Target, a phage late-transcription coactivator: MNSKEFSLIIEDIVKRHKDMSYVDAIVKYCEENTIEVETTARLITKQLKEKIQHQSAQLNLLKGGKPGVLP

Starting nanobody binder, numbered sequentially along the chain: QVKLEESGGGLVQAGGSLRLSCAASERTYGLLINAWFRQAPGAEREFVAVISRLFLDTYYADSVKGRFTISRDNAKVTVYLQMNNLKREDTAVYFCAVGRSYRPSVRPEGYDYWGQGTQVTVSS

Backbone model:
């Protein structure tokens, strides 16, 4: 599996599950396929990483910018 | 329910090294942050180090940068803290912690499961 195929799989999971974050989709994929989360790091494209970081920032802002959370 | 067991603590002379281990009772996919905290007598728990499983990012308290290294062995479901050039101020009970958040945190409230702690004592 390459990073483009992985991104399409994660996008499909997010589309099919209302309110699921990209991180939750990655965890779901890993759990369903018995894959260590760390091994997906090499499959995460720059574009997917940017989407994850953007969602993380939005979620933190909606929760009042909790102190102590690192980038 | 995940149980965490720390080991590797003990008495060491200043300048020495120890490696702490934190074994998890089971593999989990949703526990994405693994951290070490420490607590000296009469003090609050203090952040030491954290590793994110997703991007493999590490963060350290300023007081331990360059001396401590956090790492994870996925096959053993174990997190390590390598502590080098130990100082008297490193004396504390060290706790491992894991959390569901994919973002690392320096606050104890960011973590869902905690070990019972292992004592590290640095003598002069």
């Amino acid at each position: 599996m390459n990073s483009k195929e992985f991104s399409l799989i994660i996008e499909d999971i997010v589309k099919r599950h209302k309110d699921m974050s990209y991180v939750d989709a990655i965890v779901k994929y890993c759990e369903e396929n018995t894959i260590e989360v760390e091994t997906t790091a090499r499959l995460i494209t720059k574009q997917l990483k940017e989407k994850i970081q953007h969602q993380s920032a939005q979620l933190n802002l909606l929760k009042g910018g909790k102190p102590g959370v690192l980038p | 329910q995940v149980k965490l067991e720390e080991s590797g603590g003990g008495l060491v002379q200043a300048g020495g090294s120890l490696r702490l281990s934190c074994a998890a009772s089971e593999r989990t996919y949703g526990l994405l942050i693994n951290a070490w905290f420490r607590q000296a007598p009469g003090a609050e728990r203090e952040f030491v180090a954290v590793i994110s499983r997703l991007f493999l990012d590490t963060y350290y308290a300023d007081s331990v940068k360059g001396r401590f290294t956090i790492s994870r062995d996925n096959a053993k479901v174990t997190v390590y803290l390598q502590m080098n050039n130990l100082k008297r101020e490193d004396t504390a009970v060290y706790f491992c912690a894991v959390g569901r958040s994919y973002r690392p945190s320096v606050r104890p409230e960011g973590y869902d499961y905690w070990g019972q702690g292992t004592q590290v004592t640095v003598s002069s």

All structures and binding outcomes here come from prediction, and none has been measured.

## Trial 1: positions 27 and 53

With leucine in place of the binder's Arg27 (CDR1) and glycine in place of Arg53 (CDR2), much predicted affinity is lost. Both arginines form salt bridges with target Glu36, and Arg53 also pairs with target Glu38. The variant cannot be placed reliably, plausibly because it gives up positive charge facing this acidic patch. The starting design is kept.

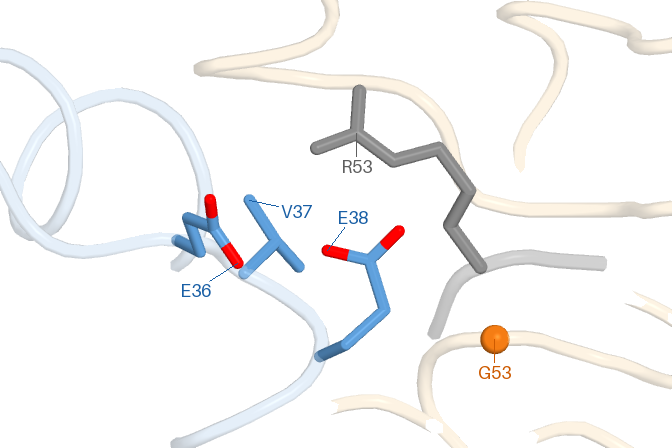
Glycine (orange) in place of Arg53 (gray), with target Glu36, Val37 and Glu38 (blue). Dashes in these pictures mark polar contacts in a single prediction; the discussion ignores those that don't recur across predictions.

## Trial 2: positions 32 and 102

Carrying phenylalanine in place of Leu32 (CDR1) and arginine in place of Tyr102 (CDR3), the binder is expected to attach less firmly. Leu32 lies against target Val27 and Val37, and Tyr102 against target Val23 and Ser56. Extra bulk or a long charged chain may fit poorly among these valines, but no dependable pose emerges to distinguish the two. Neither is kept.

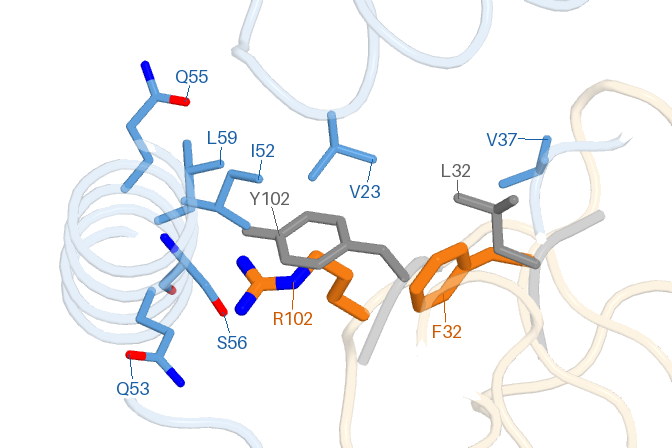
Phenylalanine in place of Leu32 and arginine in place of Tyr102, overlaid on the earlier pose, with target Val23, Val37 and Ser56.

## Trial 3: positions 32 and 55

For isoleucine in place of Leu32 and valine in place of Phe55 (CDR2), the computed binding outlook is negative. Ile32 meets the same target valines as leucine. Phe55 spans target Ile44, Lys49 and Ile52, whereas Val55 reaches only Lys49, and the binder shifts. Lost hydrophobic coverage is the likelier cause, and the pair is dropped.

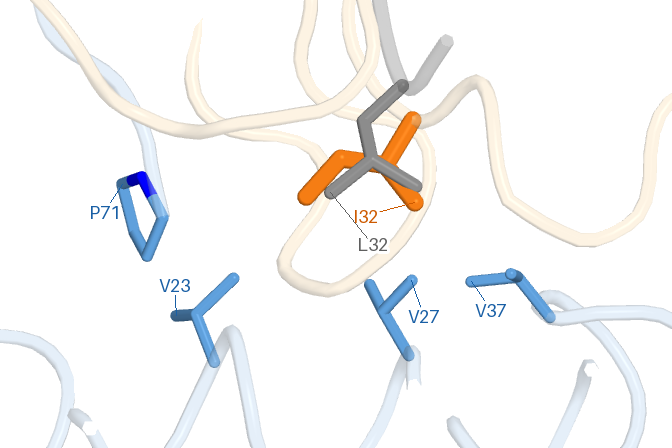
Isoleucine in place of Leu32, with target Val23, Val27 and Val37.

## Trial 4: position 103

Leucine in place of Arg103 (CDR3) can be regarded as neutral for predicted binding. Leucine still touches target Ser56 and Val69 but loses arginine's hydrogen bonds to Ser56 and the target's Leu70 backbone. A new salt bridge between binder Asp57 and target Lys49 may compensate. The starting design remains the best so far.

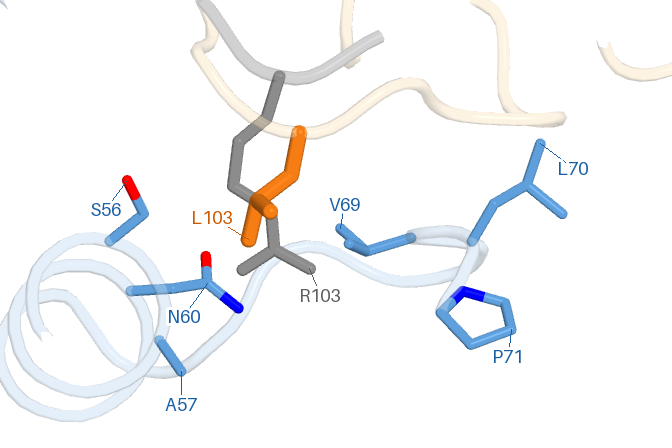
Leucine in place of Arg103, with target Ser56, Val69 and Leu70.

## Trial 5: position 30

As for tyrosine in place of Gly30 (CDR1), the variant is modelled to bind more tightly. Both residues only graze target Val27, so the contacts do not explain the gain, although replacing a flexible glycine might steady the loop. This becomes the best design so far.

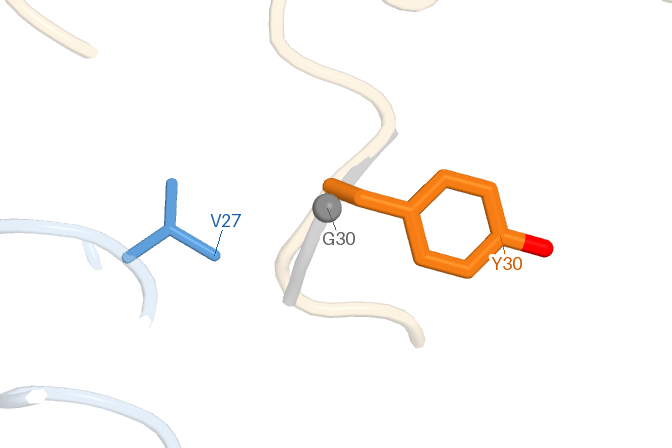
Tyrosine in place of Gly30, with target Val27.

## Trial 6: positions 57 and 102

Once tyrosine stands in place of Asp57 (CDR2) and leucine in place of Tyr102, predicted binding is far looser. Asp57 only brushes target Lys49 here, while Tyr102 contacts target Val23 and Ile52 and hydrogen-bonds to Ser56. Leucine cannot make that bond, but the variant's placement is too uncertain to assign a cause. Both replacements are discarded.

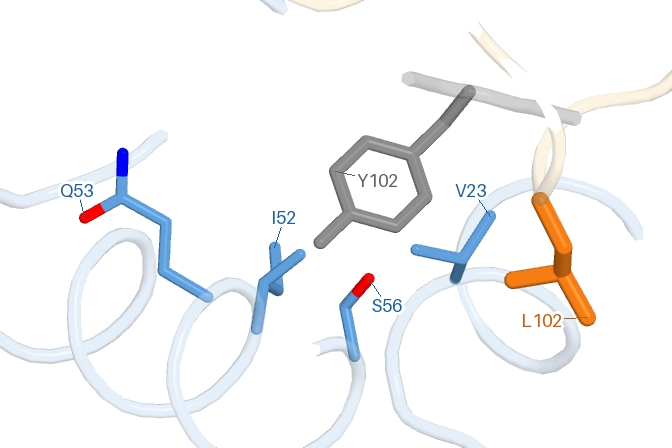
Leucine in place of Tyr102, overlaid on the earlier pose, with target Val23, Ile52 and Ser56.

## Trial 7: positions 102 and 103

As a result of aspartate in place of Tyr102 and leucine in place of Arg103, predicted affinity rises greatly. Asp102 leaves target Ile52 but retains the contact with Val23 and the hydrogen bond to Ser56. Leu103 gives up arginine's hydrogen bonds and rests against target Ser56, Val69 and now Asn60. Binder Ser105 also gains a hydrogen bond to the target's Pro67 backbone.

Because Leu103 alone is neutral in trial 4, the gain probably depends on aspartate, whose smaller side chain may let CDR3 settle better. Both replacements are carried forward.

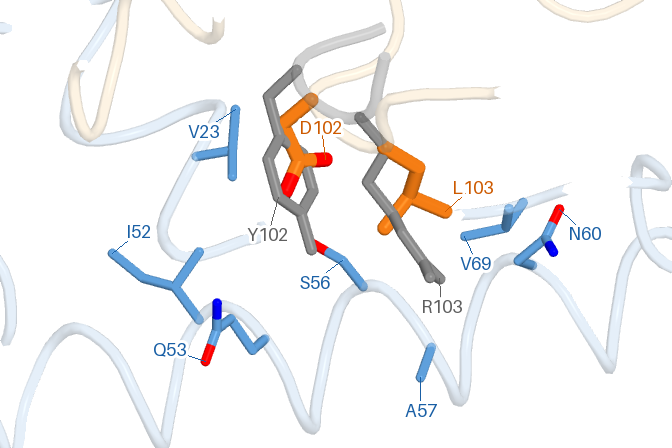
Aspartate in place of Tyr102 and leucine in place of Arg103, with target Val23, Ser56, Asn60 and Val69.

## Trial 8: positions 106 and 110

Carrying leucine in place of both Val106 and Gly110 (CDR3), the binder is predicted to hold less firmly. Leu106 keeps the backbone hydrogen bond to target Gly68 and the contact with Leu70, but no longer nestles against Gly68. Position 110 stays peripheral, and binder Ser105 loses its bond to target Pro67, suggesting a disturbed loop. Neither is retained.

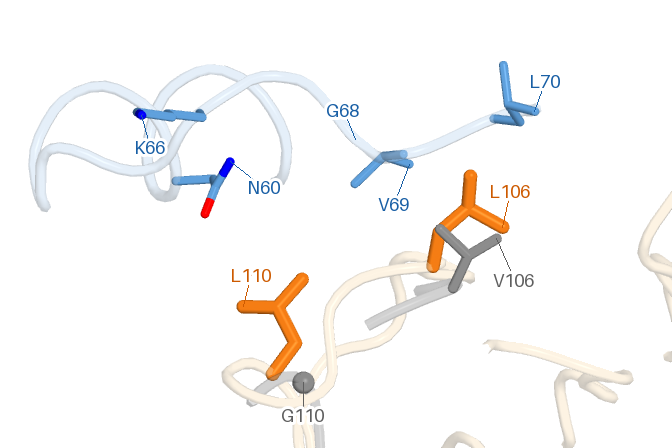
Leucines in place of Val106 and Gly110, with target Asn60, Gly68 and Leu70.

## Trial 9: position 106

With arginine in place of Val106, the computed binding outlook is neutral. Arginine preserves the contacts with target Gly68 and Leu70, including the backbone hydrogen bond to Gly68, which needs no particular side chain. Binder Phe47 gains contact with target Leu70, while binder Tyr59 trades its hydrogen bond to target Pro71 for packing. The best design so far is unchanged.

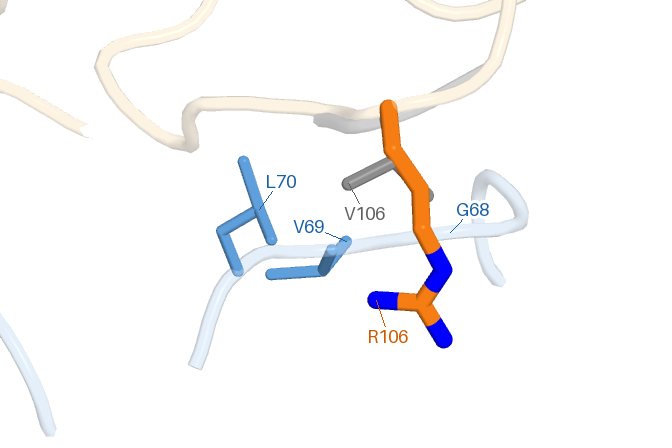
Arginine in place of Val106, with target Gly68, Val69 and Leu70.

## Trial 10: positions 55 and 56

Tryptophan in place of Phe55 with glutamate in place of Leu56 (CDR2) amounts to a large downgrade in predicted binding. Tryptophan still covers target Ile44, Lys49 and Ile52 but misses Gln53. Leu56 touches target Glu38 and Ala41, whereas Glu56 keeps only Ala41, perhaps because like charges repel. The salt bridge from binder Asp57 to target Lys49 also disappears. The pair is rejected.

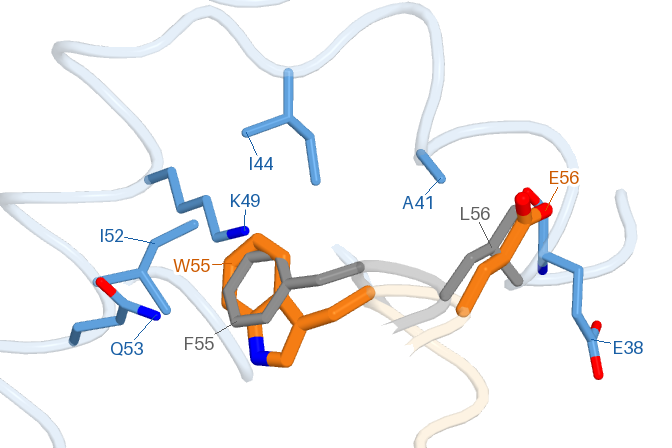
Tryptophan in place of Phe55 and glutamate in place of Leu56, with target Glu38, Ala41, Lys49 and Ile52.

## Trial 11: positions 54 and 102

In the case of tyrosine in place of Leu54 (CDR2) and serine in place of Asp102, modelled binding is far looser. Leu54 sits against target Ile26 and Ile44, where a larger ring may not fit. Serine may not reproduce aspartate's contacts with target Val23 and Ser56. Both ideas remain tentative without a trustworthy pose, and neither replacement is kept.

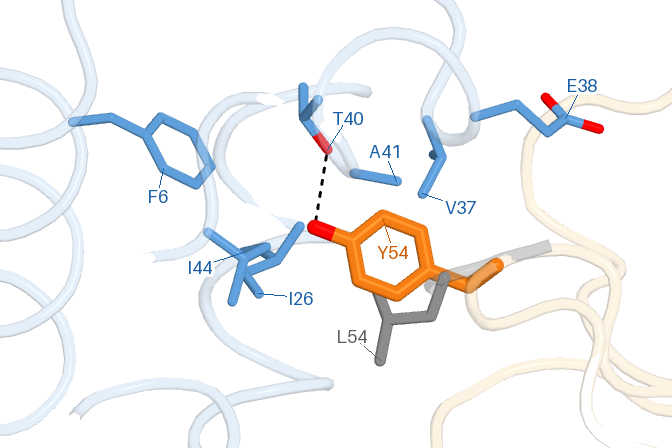
Tyrosine in place of Leu54, with target Ile26, Val37 and Ile44.

## Trial 12: positions 30 and 103

Once histidine is put in place of Tyr30 and glycine in place of Leu103, the binder is expected to hold far more loosely. His30 engages target Val27 more closely than tyrosine, but Gly103 has no side chain to meet target Ser56, Asn60 and Val69. That loss, with added loop flexibility, plausibly dominates. The variant is set aside.

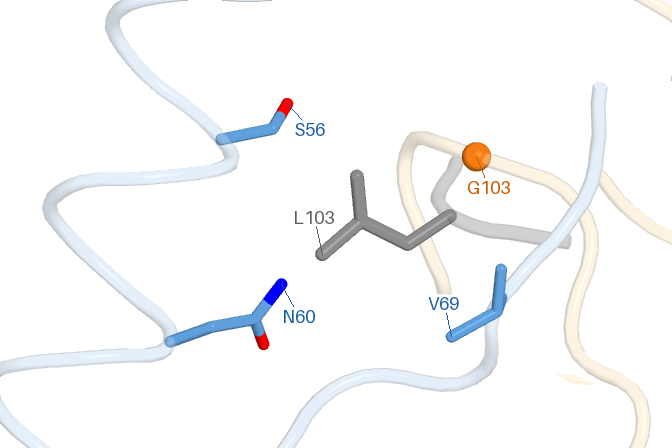
Glycine in place of Leu103, with target Ser56, Asn60 and Val69.

## Trial 13: positions 56 and 59

As a result of lysine in place of Leu56 and phenylalanine in place of Tyr59 (CDR2), predicted affinity falls. Lysine touches target Glu38 and Ala41 as leucine does, without gaining a salt bridge. Phenylalanine stays against target Leu70 and meets Pro71, but lacks the hydroxyl to hydrogen-bond with the Pro71 backbone. Either change could contribute, and both are dropped.

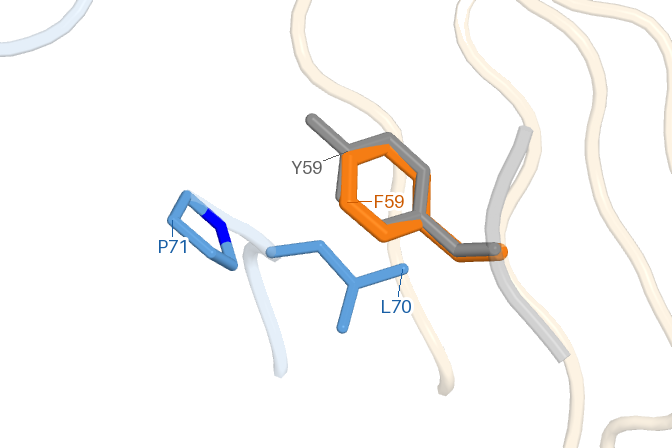
Phenylalanine in place of Tyr59, with target Leu70 and Pro71.

## Trial 14: positions 34 and 106

Carrying aspartate in place of Asn34 (CDR1) and arginine in place of Val106, the binder is predicted to attach more firmly. Position 34 makes no lasting target contact in either form, and Arg106 preserves valine's contacts with target Gly68 and Leu70. Binder Tyr29 gains target Thr34 and Ile35, while binder Arg53 loses its salt bridge to target Glu36.

Since Arg106 alone is neutral, Asp34 probably acts indirectly, by itself or together with arginine. This becomes the best design so far.

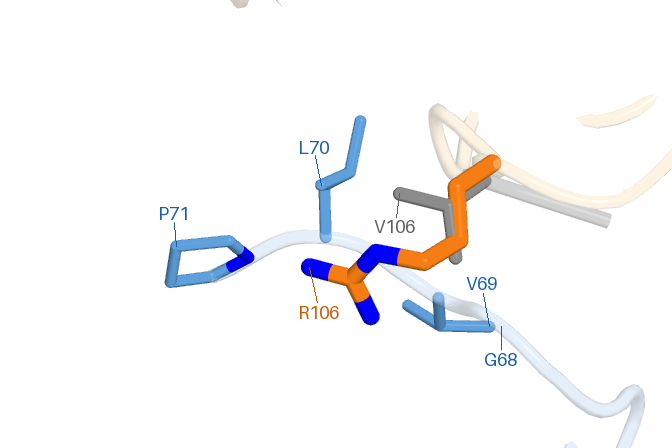
Arginine in place of Val106, with target Gly68, Leu70 and Pro71.

## Trial 15: position 102

For tyrosine in place of Asp102, the computed binding outlook is strongly negative. Tyrosine touches target Val23 and Ser56 but does not repeat aspartate's hydrogen bond to Ser56. Binder Phe47, Phe55 and Ser105 also lose contacts. This reversal isolates the value of Asp102, which stays. Tyrosine does make that bond in an earlier design, so its bulk may be the deeper problem.

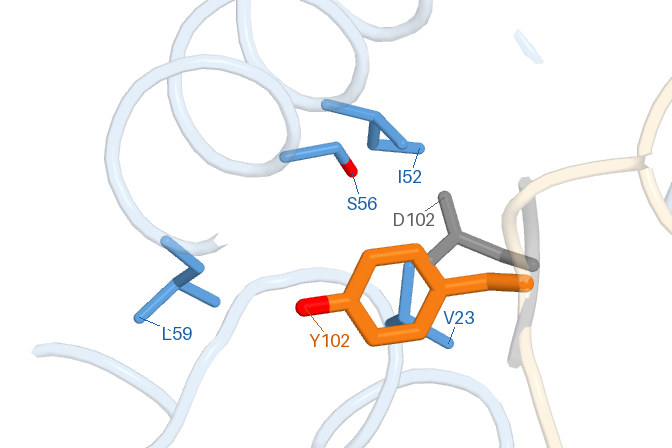
Tyrosine in place of Asp102, with target Val23, Ile52 and Ser56.

## Trial 16: positions 53 and 109

Threonine in place of Arg53 with aspartate in place of Glu109 (CDR3) represents a large downgrade in predicted binding. Threonine presses against target Val37 and Glu38, which arginine now only skims, and Asp109 grazes target Lys66, where glutamate has no stable contact. These local changes do not explain the drop, though binder Tyr29 and Leu32 lose contacts, hinting at a displaced CDR1. Neither replacement is adopted.

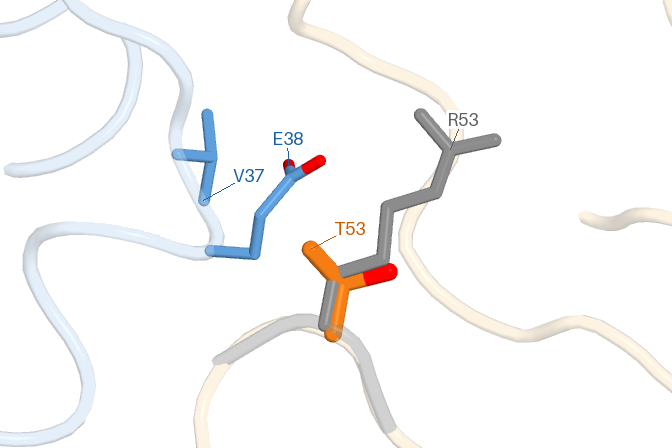
Threonine in place of Arg53, with target Val37 and Glu38.

## Trial 17: positions 55 and 104

As for asparagine in place of Phe55 and leucine in place of Pro104 (CDR3), modelled binding is far weaker, with no reliable pose. Small, polar asparagine seems a poor substitute for a ring covering target Ile44 and Ile52. Proline lies against target Leu70 and may shape the loop for their backbone hydrogen bond. Both original residues stay.

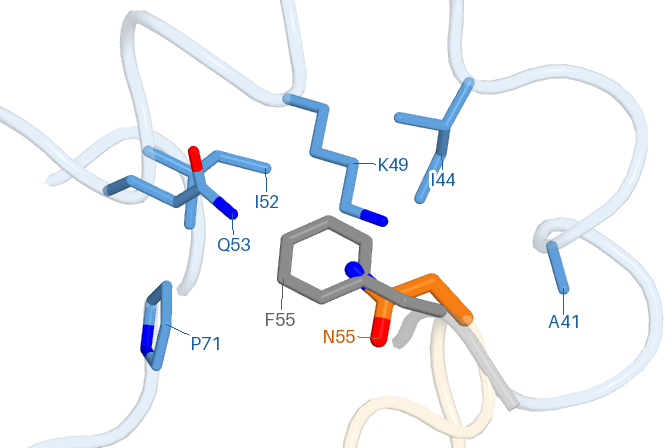
Asparagine in place of Phe55, with target Ile44, Lys49, Ile52 and Gln53.

## Trial 18: positions 55 and 102

Once aspartate stands in place of Phe55 and threonine in place of Asp102, predicted binding is far looser and the pose is uncertain. Aspartate would bring charge to hydrophobic target Ile44 and Ile52, while branched threonine may fit poorly between target Val23 and Ser56. The effects cannot be separated, and the pair is discarded.

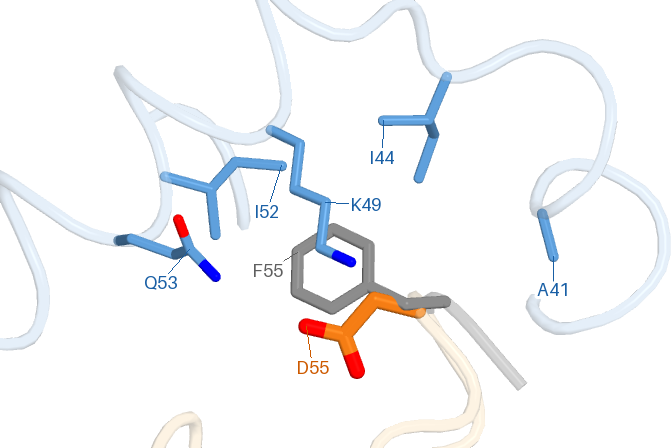
Aspartate in place of Phe55, with target Ile44, Lys49 and Ile52.

## Trial 19: positions 54 and 101

With valine in place of Leu54 and alanine in place of Ser101 (CDR3), predicted affinity declines. Leu54 here fits against target Val23, Ile26 and Val37, a hydrophobic surface that the shorter valine scarcely reaches. Alanine loses only a glancing contact with target Lys66, so position 54 is the likelier cause. Neither is kept.

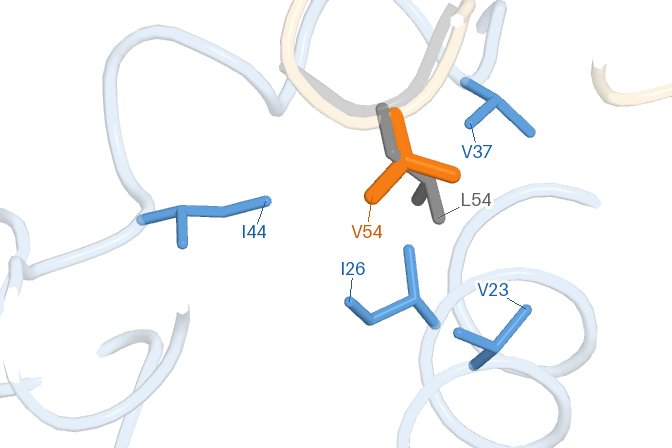
Valine in place of Leu54, with target Val23, Ile26, Val37 and Ile44.

## Final design and target preferences

The best design overall comes from trial 14. It carries Tyr30, Asp34, Asp102, Leu103 and Arg106 and is predicted to bind far better than the start.

Final sequence: QVKLEESGGGLVQAGGSLRLSCAASERTYYLLIDAWFRQAPGAEREFVAVISRLFLDTYYADSVKGRFTISRDNAKVTVYLQMNNLKREDTAVYFCAVGRSDLPSRRPEGYDYWGQGTQVTVSS

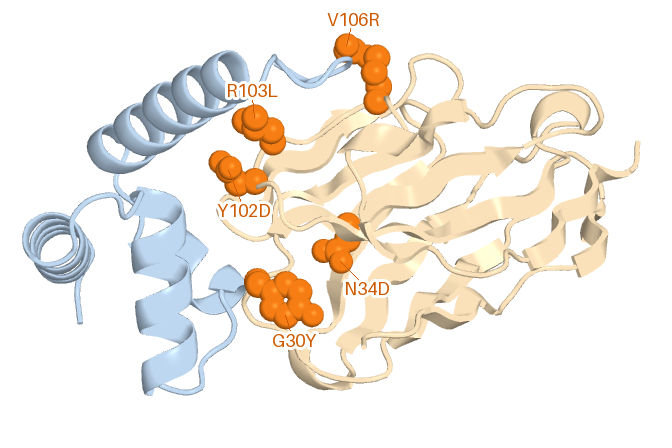
The final complex, with the target pale blue, the binder pale orange and side chains that differ from the start as orange spheres.

Against the target's helices, the predictions favor hydrophobic side chains of matching size: leucine at binder positions 32, 54 and 56, phenylalanine at 55 and tyrosine at 29. Complementary charges border them, with binder Arg27, Arg72 and Asp57 pairing with target Glu36, Glu38 and Lys49, respectively.

In CDR3, the clearest preference is for compact Asp102 hydrogen-bonding to target Ser56, with Leu103 packing alongside. Binder residues 104 to 106 hydrogen-bond to the target's backbone between Pro67 and Leu70, and position 106 accepts valine or arginine. Binder Tyr59 covers the end of that tail, while Tyr30 and probably Asp34 seem to help indirectly.

The predictions disfavor tyrosine at binder position 102. Less certainly, because the evidence comes from paired replacements, they also disfavor resizing Leu54, small or polar residues at 55, charge at 56, glycine at 103 and removing the arginines near the target's acidic patch.